# Antibody Fv variants against a bacterial cupin barrel

The target was a bacterial cupin superfamily barrel domain protein: MNKHPDSGNLVPGVAHNMTDLVTTQPGAIVSRTLTQTPVGTLTLFAFAEGQALSEHSAPFDAFVQVLAGRAEITIGGEVVSAKAGDLVVMPADIPHAVNAATDMKMLLTMFRTQQPA

The starting Fv, numbered sequentially along each of VH and VL, was: VH: QVQLQQSGPRLVRPSQTLSLTCAISGDSDPSVFALYSWIRQSPSRGLEWLGRTDLEYKWWNDYAVSVKSRITVNPDTSRNQFTLQLNSVTPEDTALYYCAREELDKNIGTSSGFVYWGQGTLVTVSS VL: QSALTQPASVSGSPGQSITISCTGTSSDVKNIYLVNWYQQHPDKAPKVLLYETSKRASGVSSRFSGSKSGNTASLTISGLQAEDQADYHCSSYIRGIGYVFGGGTKLTVL

Folding the sequences together gives this model.
């Protein structure tokens, strides 16, 4: 996966159409970090058809919101199909992968839970 | 590059607390979130992960079930270091202790594995 | 009861390929999905070779490759060289348990 290095801050108080903030590139996955704070991240992705985030896991719960197109999301070995408007929860420590069934855009939200001292 | 430097006593008596410190230095990559672990190695049990913490946000720590009742891993952000405290030690806690760092991608959370290791501290528990 | 099982030893001659297995076999480990591999020379700390089962760490030769099938991960070393003689450890993060390591495999280059 090739990550785009830019992460811009969104102008507060203005509506942003998320599908306009990232552009699909042939044969690639493009990402844009919308915000990153101690408690979590919001990252936009644009996948060309057939591109995938290969199987991985994270120590935090992650949420995929499909914004355009279709995805096949594998969670713990089980495939979930998702289309625009769908939300999929990827639990912490469970391996998951995201495959673009079409050109696809999604928002990835990851929450970082603080532990008691 | 990141360097991990360990310090602490090499001999501890049974029933006492084993305390080790790992100091962190060098450049860090702003695209990653670092987690810091203690791992020990003995001939009878091989490599054994004990627990981990983070220094930047201090949002949680995570301990091996086998030592959870006796262990604390304490971050110290101001000194850029973290400590292991293992209470009520027995001779079975004799091992080579390592601190180690894994790096997580800040956007998707994937782990690099333990890419940096301290030099190791051989701790003997005996009377 | 070991959570991850590796063969105690393997051997090969220079230029050959060898494979080291890592299998989740204990009652506490039902599935392993992602495995890290470490190389450890005598008196040295482990060095990560592979993460996420098949991805090579920075600077690691393409002679090292990884795969999995079911509950078994494999490390393959092709074009075996004398400096590959070392101990090899697999590791996985198991939800509810934490990181676990296999018992280690001693590779001898003949």

However plausible they look, all structures and binding effects here were computed, not measured.

## The VH loops near target H56, P59 and Q36

The first variant carried VH T110S, and its predicted effect on binding was favorable. This CDR-H3 residue lay against target H56 both as threonine and as serine. Serine keeps the hydroxyl and drops a methyl group, which may have let the loop settle more easily. Elsewhere, VH Y57 gained a hydrogen bond to target R112, but the local contacts did not explain the gain. This variant became the parent sequence, the best design so far and the basis for comparison.

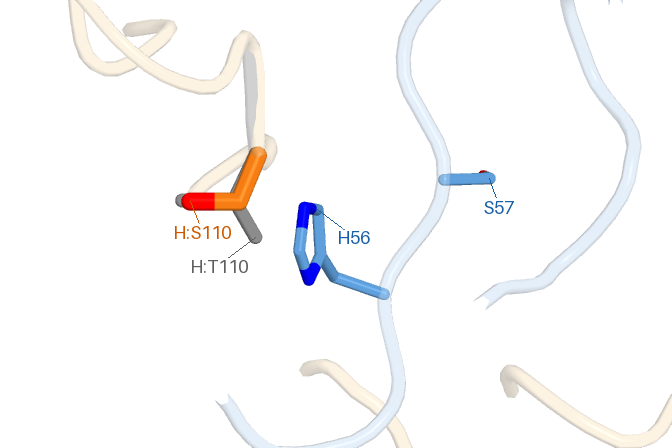
VH T110S beside target H56 and S57, with the old side chain in gray, the new one in orange and target residues in blue. These views use one predicted model apiece and draw its polar contacts as dashes; the discussion ignores those that don't recur across predictions.

For VH R52G against the target, the prediction was strongly unfavorable. The CDR-H2 arginine had only grazed target P59, yet with glycine there the complex could not be modelled reliably. So slight a contact hardly accounts for the loss. The arginine's charge may have mattered, or glycine may have left the loop too flexible.

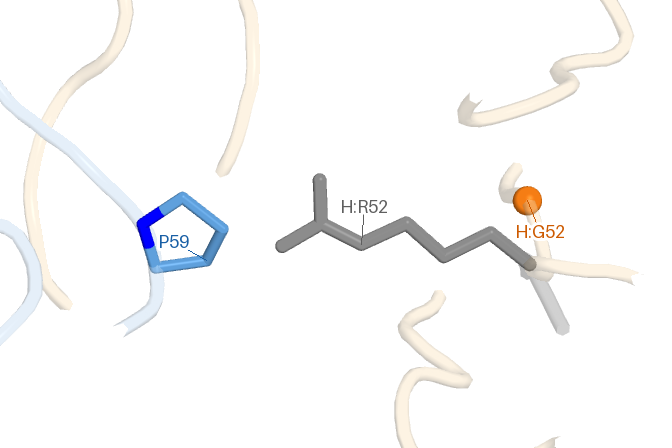
VH R52G next to target P59.

Given VH K106F, the variant was expected to fall far short of the parent sequence in binding. The CDR-H3 lysine had rested against target Q36 and used its backbone to hydrogen bond with target R112. Phenylalanine gave no dependable binding geometry. A rigid ring may have fitted poorly where a flexible chain ran past polar groups.

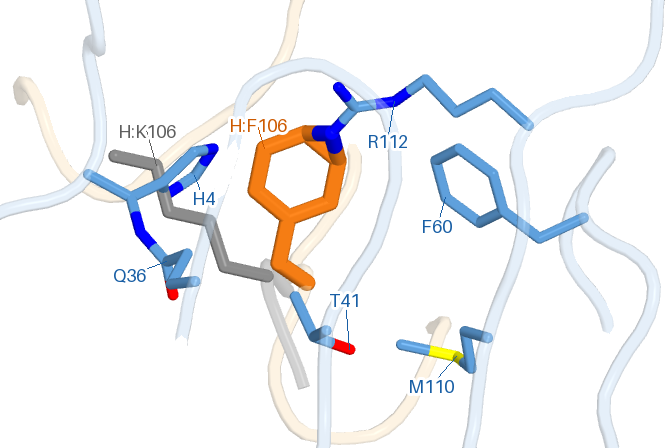
VH K106F among target Q36, T41, F60, M110 and R112.

## The VL loops

Versus the parent sequence, VL R95F was predicted to bind far worse. The CDR-L3 arginine had packed against target D93 and I94, and the phenylalanine variant could not be placed on the target with confidence. Arginine offers both a hydrocarbon stem for an isoleucine and a positive charge near an aspartate, so a purely hydrophobic replacement probably met only part of the need.

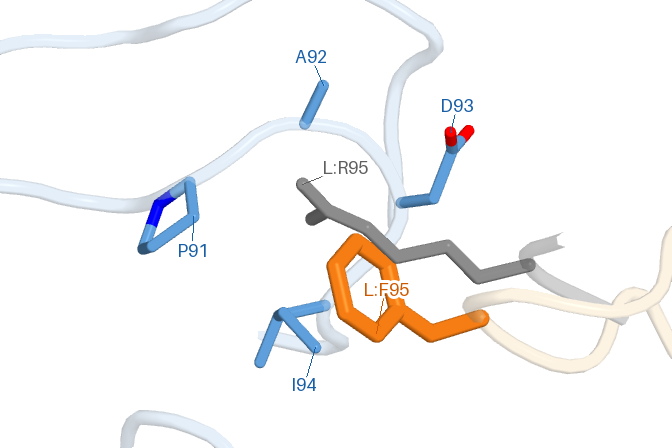
VL R95F beside target P91, A92, D93 and I94.

Next came VL N31D, whose computed effect on binding was roughly neutral. Neither asparagine nor aspartate kept a lasting contact with the target from this CDR-L1 position, which may be why the added charge was tolerated. VH W59 lost its contacts with target T113 and Q114 at no evident cost. The substitution was not carried forward.

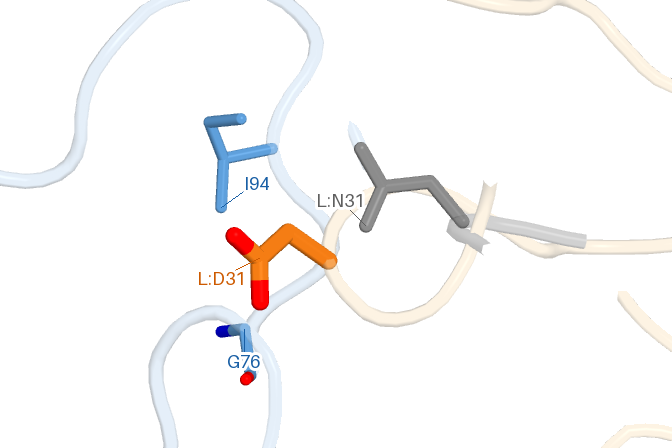
VL N31D with target G76 and I94, the old binder overlaid on the new pose.

## CDR-H3 at the target's strands, and the VL loop contacts

For VH I108T + VL L34I, the binding prediction was unfavorable. VH I108 had packed against target H56 and L108, whereas threonine made only a backbone hydrogen bond to H56. VL I34 kept the leucine's contacts with target E55, H56, S57 and P95. Farther away, VH W60 traded target Q115 for R112, VH Y57 lost its hydrogen bond to target R112, and VH K68 left target A117. Lost hydrophobic packing at VH 108 is a plausible cause, but neither substitution was tested alone.

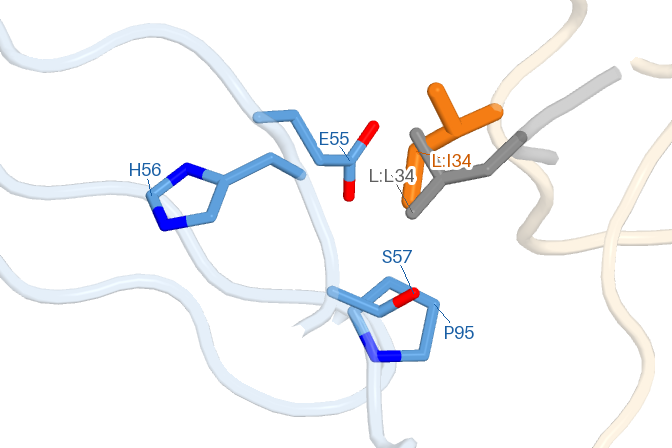
VL L34I against target E55, H56, S57 and P95.

Given VH N107I + VL R95K, the variant was expected to surpass the parent sequence in binding. VH N107 had hydrogen bonded to target T33 and T43 on the barrel's strands. Isoleucine gave up those bonds, stayed against T43 and reached target F45. VL K95 kept the packing with target D93 and I94 and added a hydrogen bond to the backbone of target A92. Meanwhile VH W59 shifted from target T113 and Q114 to P38, and VH Y57 lost its bond to target R112.

Covering an aromatic ring with an aliphatic side chain can be worth more than hydrogen bonds that water could also supply, and lysine preserved the positive charge near target D93. Either change could have produced the gain. Both entered the parent sequence alongside VH T110S.

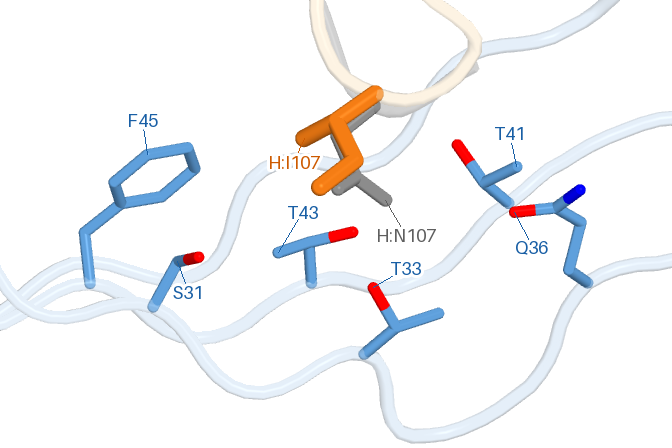
VH N107I facing target T33, T43, F45 and their neighbors.

Versus this parent sequence, VH I108M was modelled as binding worse. Isoleucine had touched target H56, and the longer methionine also reached target F45 and L53. VH L104 picked up target F60, but VH I107 lost target F45 and VH W59 lost target P38. Methionine may have displaced its own neighbor from the ring, and its flexible chain is also costlier to hold still.

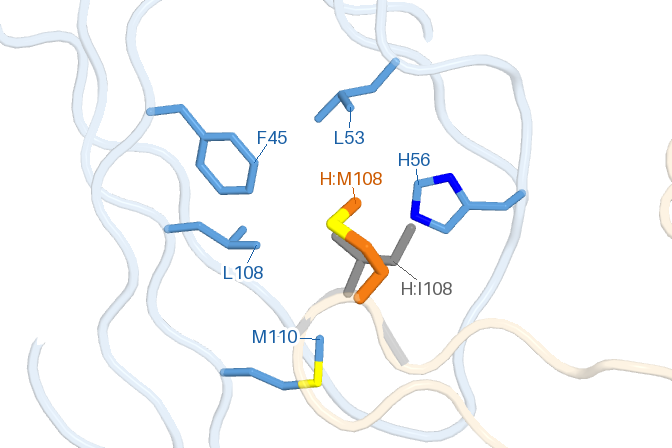
VH I108M among target F45, L53, H56, L108 and M110.

With VH I108D, the predicted effect on binding was unfavorable. Aspartate stayed against target H56 and added a hydrogen bond to it through the binder's backbone. CDR-H2 rearranged: VH D54 formed a salt bridge with target R112, VH Y57 moved from target P38 to V39 and Q114, and VH W59 lost target P38 and F60. Placing a charge near target F45 and L53 was probably costly. Since methionine also fell short, the position seemed to favor isoleucine's shape as well as its hydrophobicity.

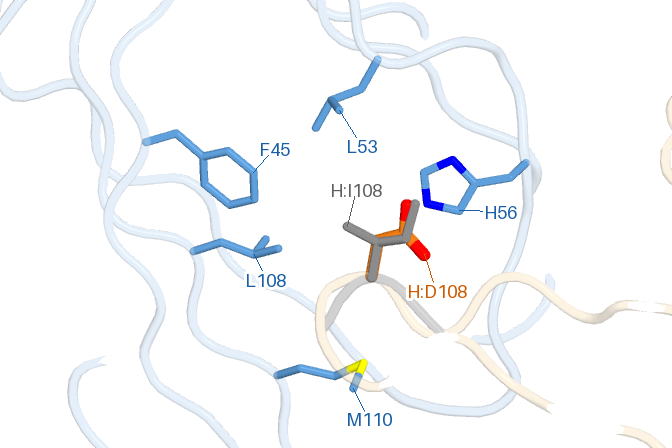
VH I108D with target F45, L53, H56, L108 and M110.

## CDR-H2, the target's P38 loop and its C-terminal tail

For VH Y57L against the target, the prediction was favorable. Tyrosine had leaned on target P38, while leucine fitted against P38, V39 and R112. VH D54 gained a salt bridge with target R112, and VH W59 moved from target P38 and F60 to T113 and Q114. The smaller, branched side chain plausibly suited the nonpolar proline and valine and let CDR-H2 sit closer to the target's tail. The salt bridge alone was no guarantee, since it had also appeared with VH I108D. VH Y57L joined the parent sequence.

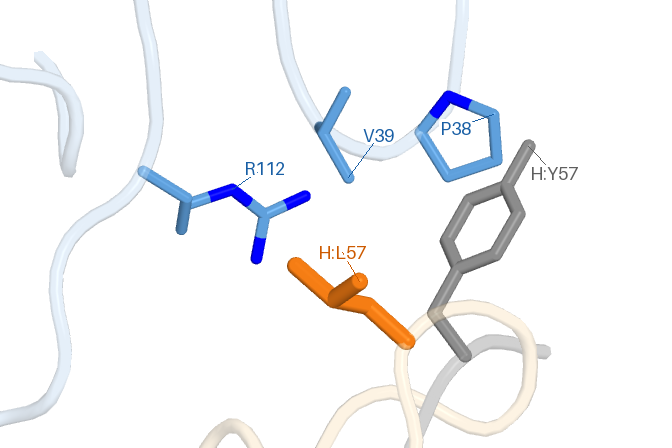
VH Y57L beside target P38, V39 and R112.

Given VH W60S, binding was expected to fall short of the parent sequence. The tryptophan had packed against target P59 and R112 and hydrogen bonded to the backbone of target T113. Serine offered only a hydrogen bond to the backbone of target Q115. VH W59 regained target F60, while VL Y33 lost its packing against target G76. A small hydroxyl apparently could not replace a ring broad enough to touch both the target's P59 loop and its tail.

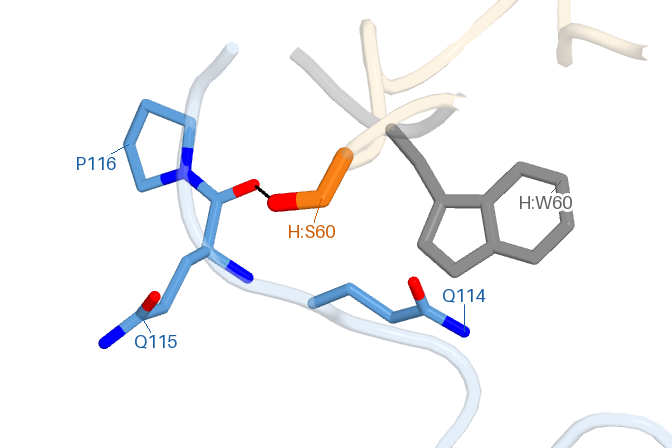
VH W60S with target Q114, Q115 and P116, the old binder overlaid on the new pose.

## Aromatic and aliphatic contacts across both chains

Versus the parent sequence, VL L34Q + VL Y93W was predicted to bind worse. VL L34 had nestled among target E55, H56, S57 and P95, and glutamine exchanged that packing for a hydrogen bond to the E55 backbone. VL W93 lay against target D93 as the tyrosine had, and VH I108 gained a backbone hydrogen bond to target H56. The lost leucine packing was the most visible change, although the larger ring at VL 93 may also have contributed.

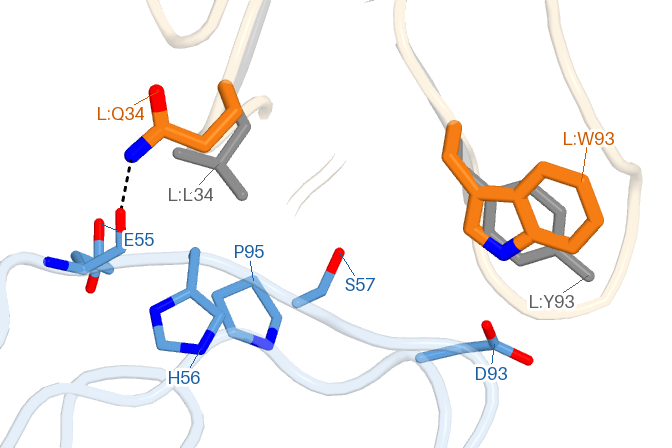
VL L34Q + VL Y93W with target E55, H56, S57, D93 and P95.

The variant with VH W59L + VH I108Y had a strongly unfavorable computed effect on binding. VH W59 had lain along target R112, T113 and Q114, whereas leucine only brushed Q114. VH Y108 kept target H56, added a backbone hydrogen bond to it and reached target F45 and L53. VH K106 gained packing against target R112, but VH D54 lost its salt bridge there, and VL Y33 lost its hydrogen bond to target G76. A loosened hold on the tail, crowding by the tyrosine, or both could have been responsible.

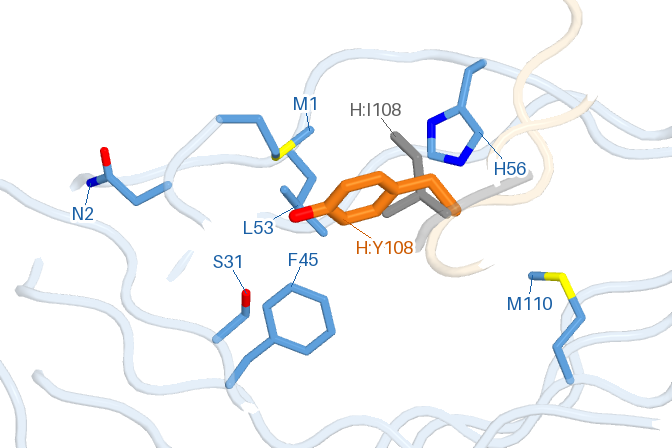
VH I108Y among target F45, L53, H56, M110 and nearby residues.

For VH L104G + VH I107Y, the binding prediction was strongly unfavorable. Glycine lost the leucine's contact with target P59. The tyrosine left target F45, where isoleucine had packed, to lie against target K3 and T33 and hydrogen bond to K3. VH I108 shifted its packing from target H56 to F45, now holding H56 through a backbone hydrogen bond, and VH L57 lost target P38. Together the substitutions probably disturbed the fit of CDR-H3, though their shares could not be separated.

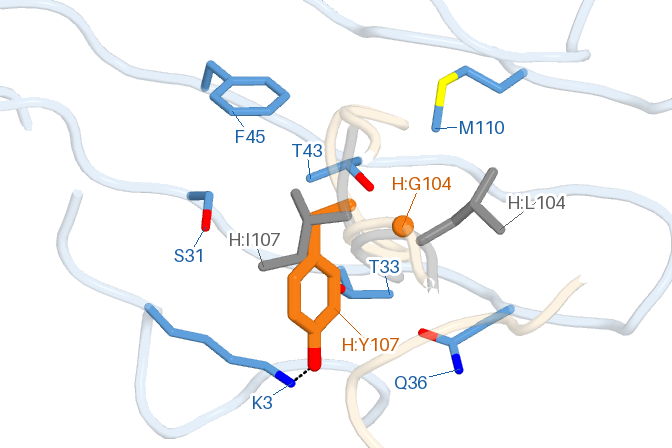
VH L104G + VH I107Y with target K3, T33, T43, F45 and their neighbors.

Given VH L104D + VL Y33N, the variant was expected to bind far more weakly than the parent sequence. Aspartate still touched target P59, but set a charge against a nonpolar ring. VL Y33 had spread over target E55, G76, G77 and P95 and hydrogen bonded to the G76 backbone, while asparagine kept only P95. VH F33 also moved from target F60 to M110, and VH L57 from target P38 to F60. Glycines leave backbone exposed for a flat ring to cover, so losing the tyrosine may have hurt, as may the new charge.

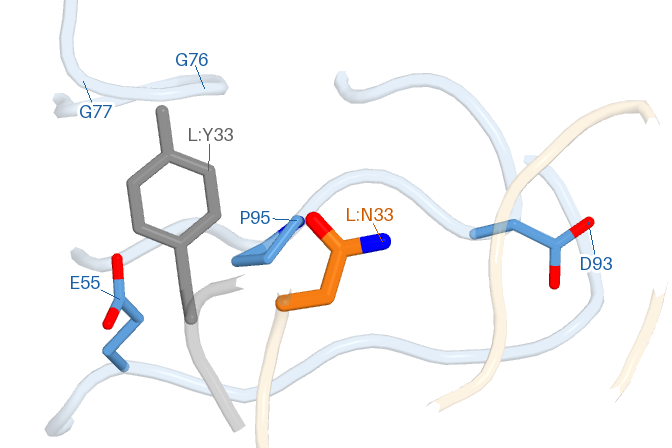
VL Y33N beside target E55, G76, G77, D93 and P95.

Versus the parent sequence, VL Y93F was modelled as a weaker binder. Both rings packed against target D93, and the tyrosine hydroxyl had shown no hydrogen bond to the target. With phenylalanine, VH L35 gained contact with target P59, but VH D62 came close to the like charge of target D93. The hydroxyl may have helped organize the polar surroundings of that aspartate.

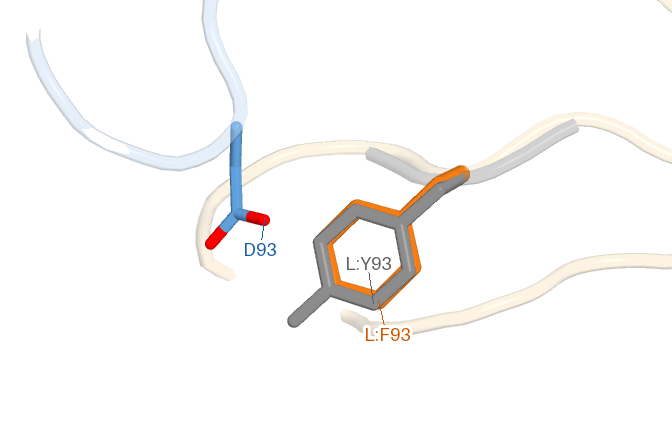
VL Y93F next to target D93.

With VH L57F, the predicted effect on binding was unfavorable. Phenylalanine kept target V39 and R112 but lost P38. VH W59 also lost target T113, and VL Y33 lost its packing against target G76. Leucine had now ranked above both tyrosine and phenylalanine, suggesting that a branched aliphatic shape fitted this site better than a ring, with or without a hydroxyl.

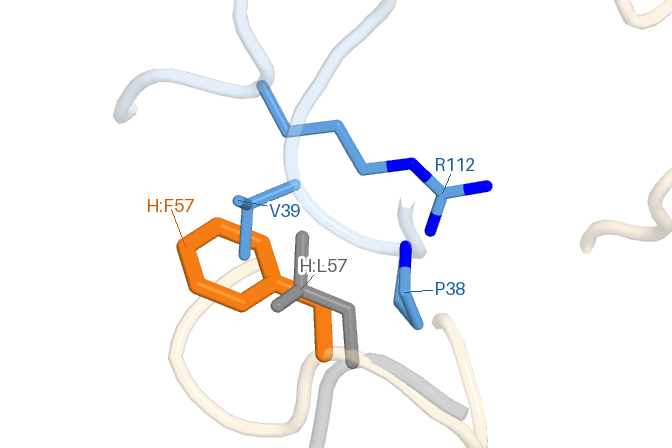
VH L57F beside target P38, V39 and R112.

## The whole interface

The best design carried VH Y57L + VH N107I + VH T110S + VL R95K and was predicted to bind far better than the start, with a confidently modelled interface. Its sequence was: VH: QVQLQQSGPRLVRPSQTLSLTCAISGDSDPSVFALYSWIRQSPSRGLEWLGRTDLELKWWNDYAVSVKSRITVNPDTSRNQFTLQLNSVTPEDTALYYCAREELDKIIGSSSGFVYWGQGTLVTVSS VL: QSALTQPASVSGSPGQSITISCTGTSSDVKNIYLVNWYQQHPDKAPKVLLYETSKRASGVSSRFSGSKSGNTASLTISGLQAEDQADYHCSSYIKGIGYVFGGGTKLTVL

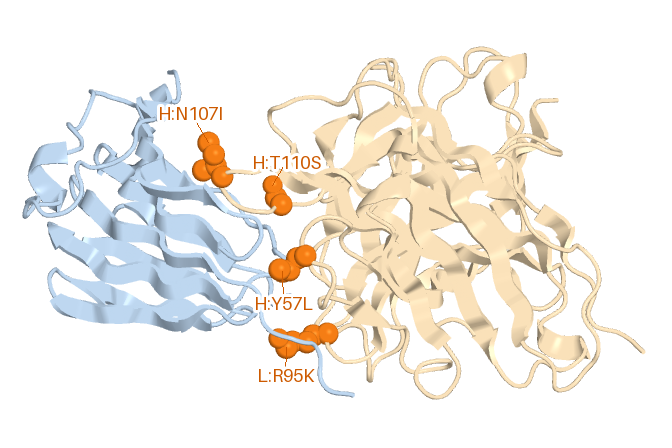
The whole final complex, with the target in pale blue, the binder in pale orange and side chains that differ from the start as orange spheres.

In CDR-H2, the predictions favored leucine at VH 57 for target P38 and V39, and tryptophan at VH 60, and probably VH 59, along the target's tail. The final model also had salt bridges from VH R52 to target D93 and from VH D54 to target R112. In CDR-H3, they favored lysine at VH 106 beside target Q36, with isoleucine at VH 108 and serine at VH 110 against target H56. Aliphatic residues at VH 104 and VH 107 appeared to suit target P59 and F45, though that evidence came from paired substitutions.

On VL, the predictions favored tyrosine at 93 and a positive side chain at 95 near target D93. Paired substitutions also supported keeping VL Y33 over target G76 and G77, and VL L34 against target E55 to S57.

The changes to avoid were aromatic rings at VH 57, VH 106 and VL 95, glycine at VH 52, and small or polar replacements for well-packed hydrophobic residues. Longer reach or an extra hydrogen bond did not by itself improve predicted binding, so each substitution is best judged together with what its neighbors lose.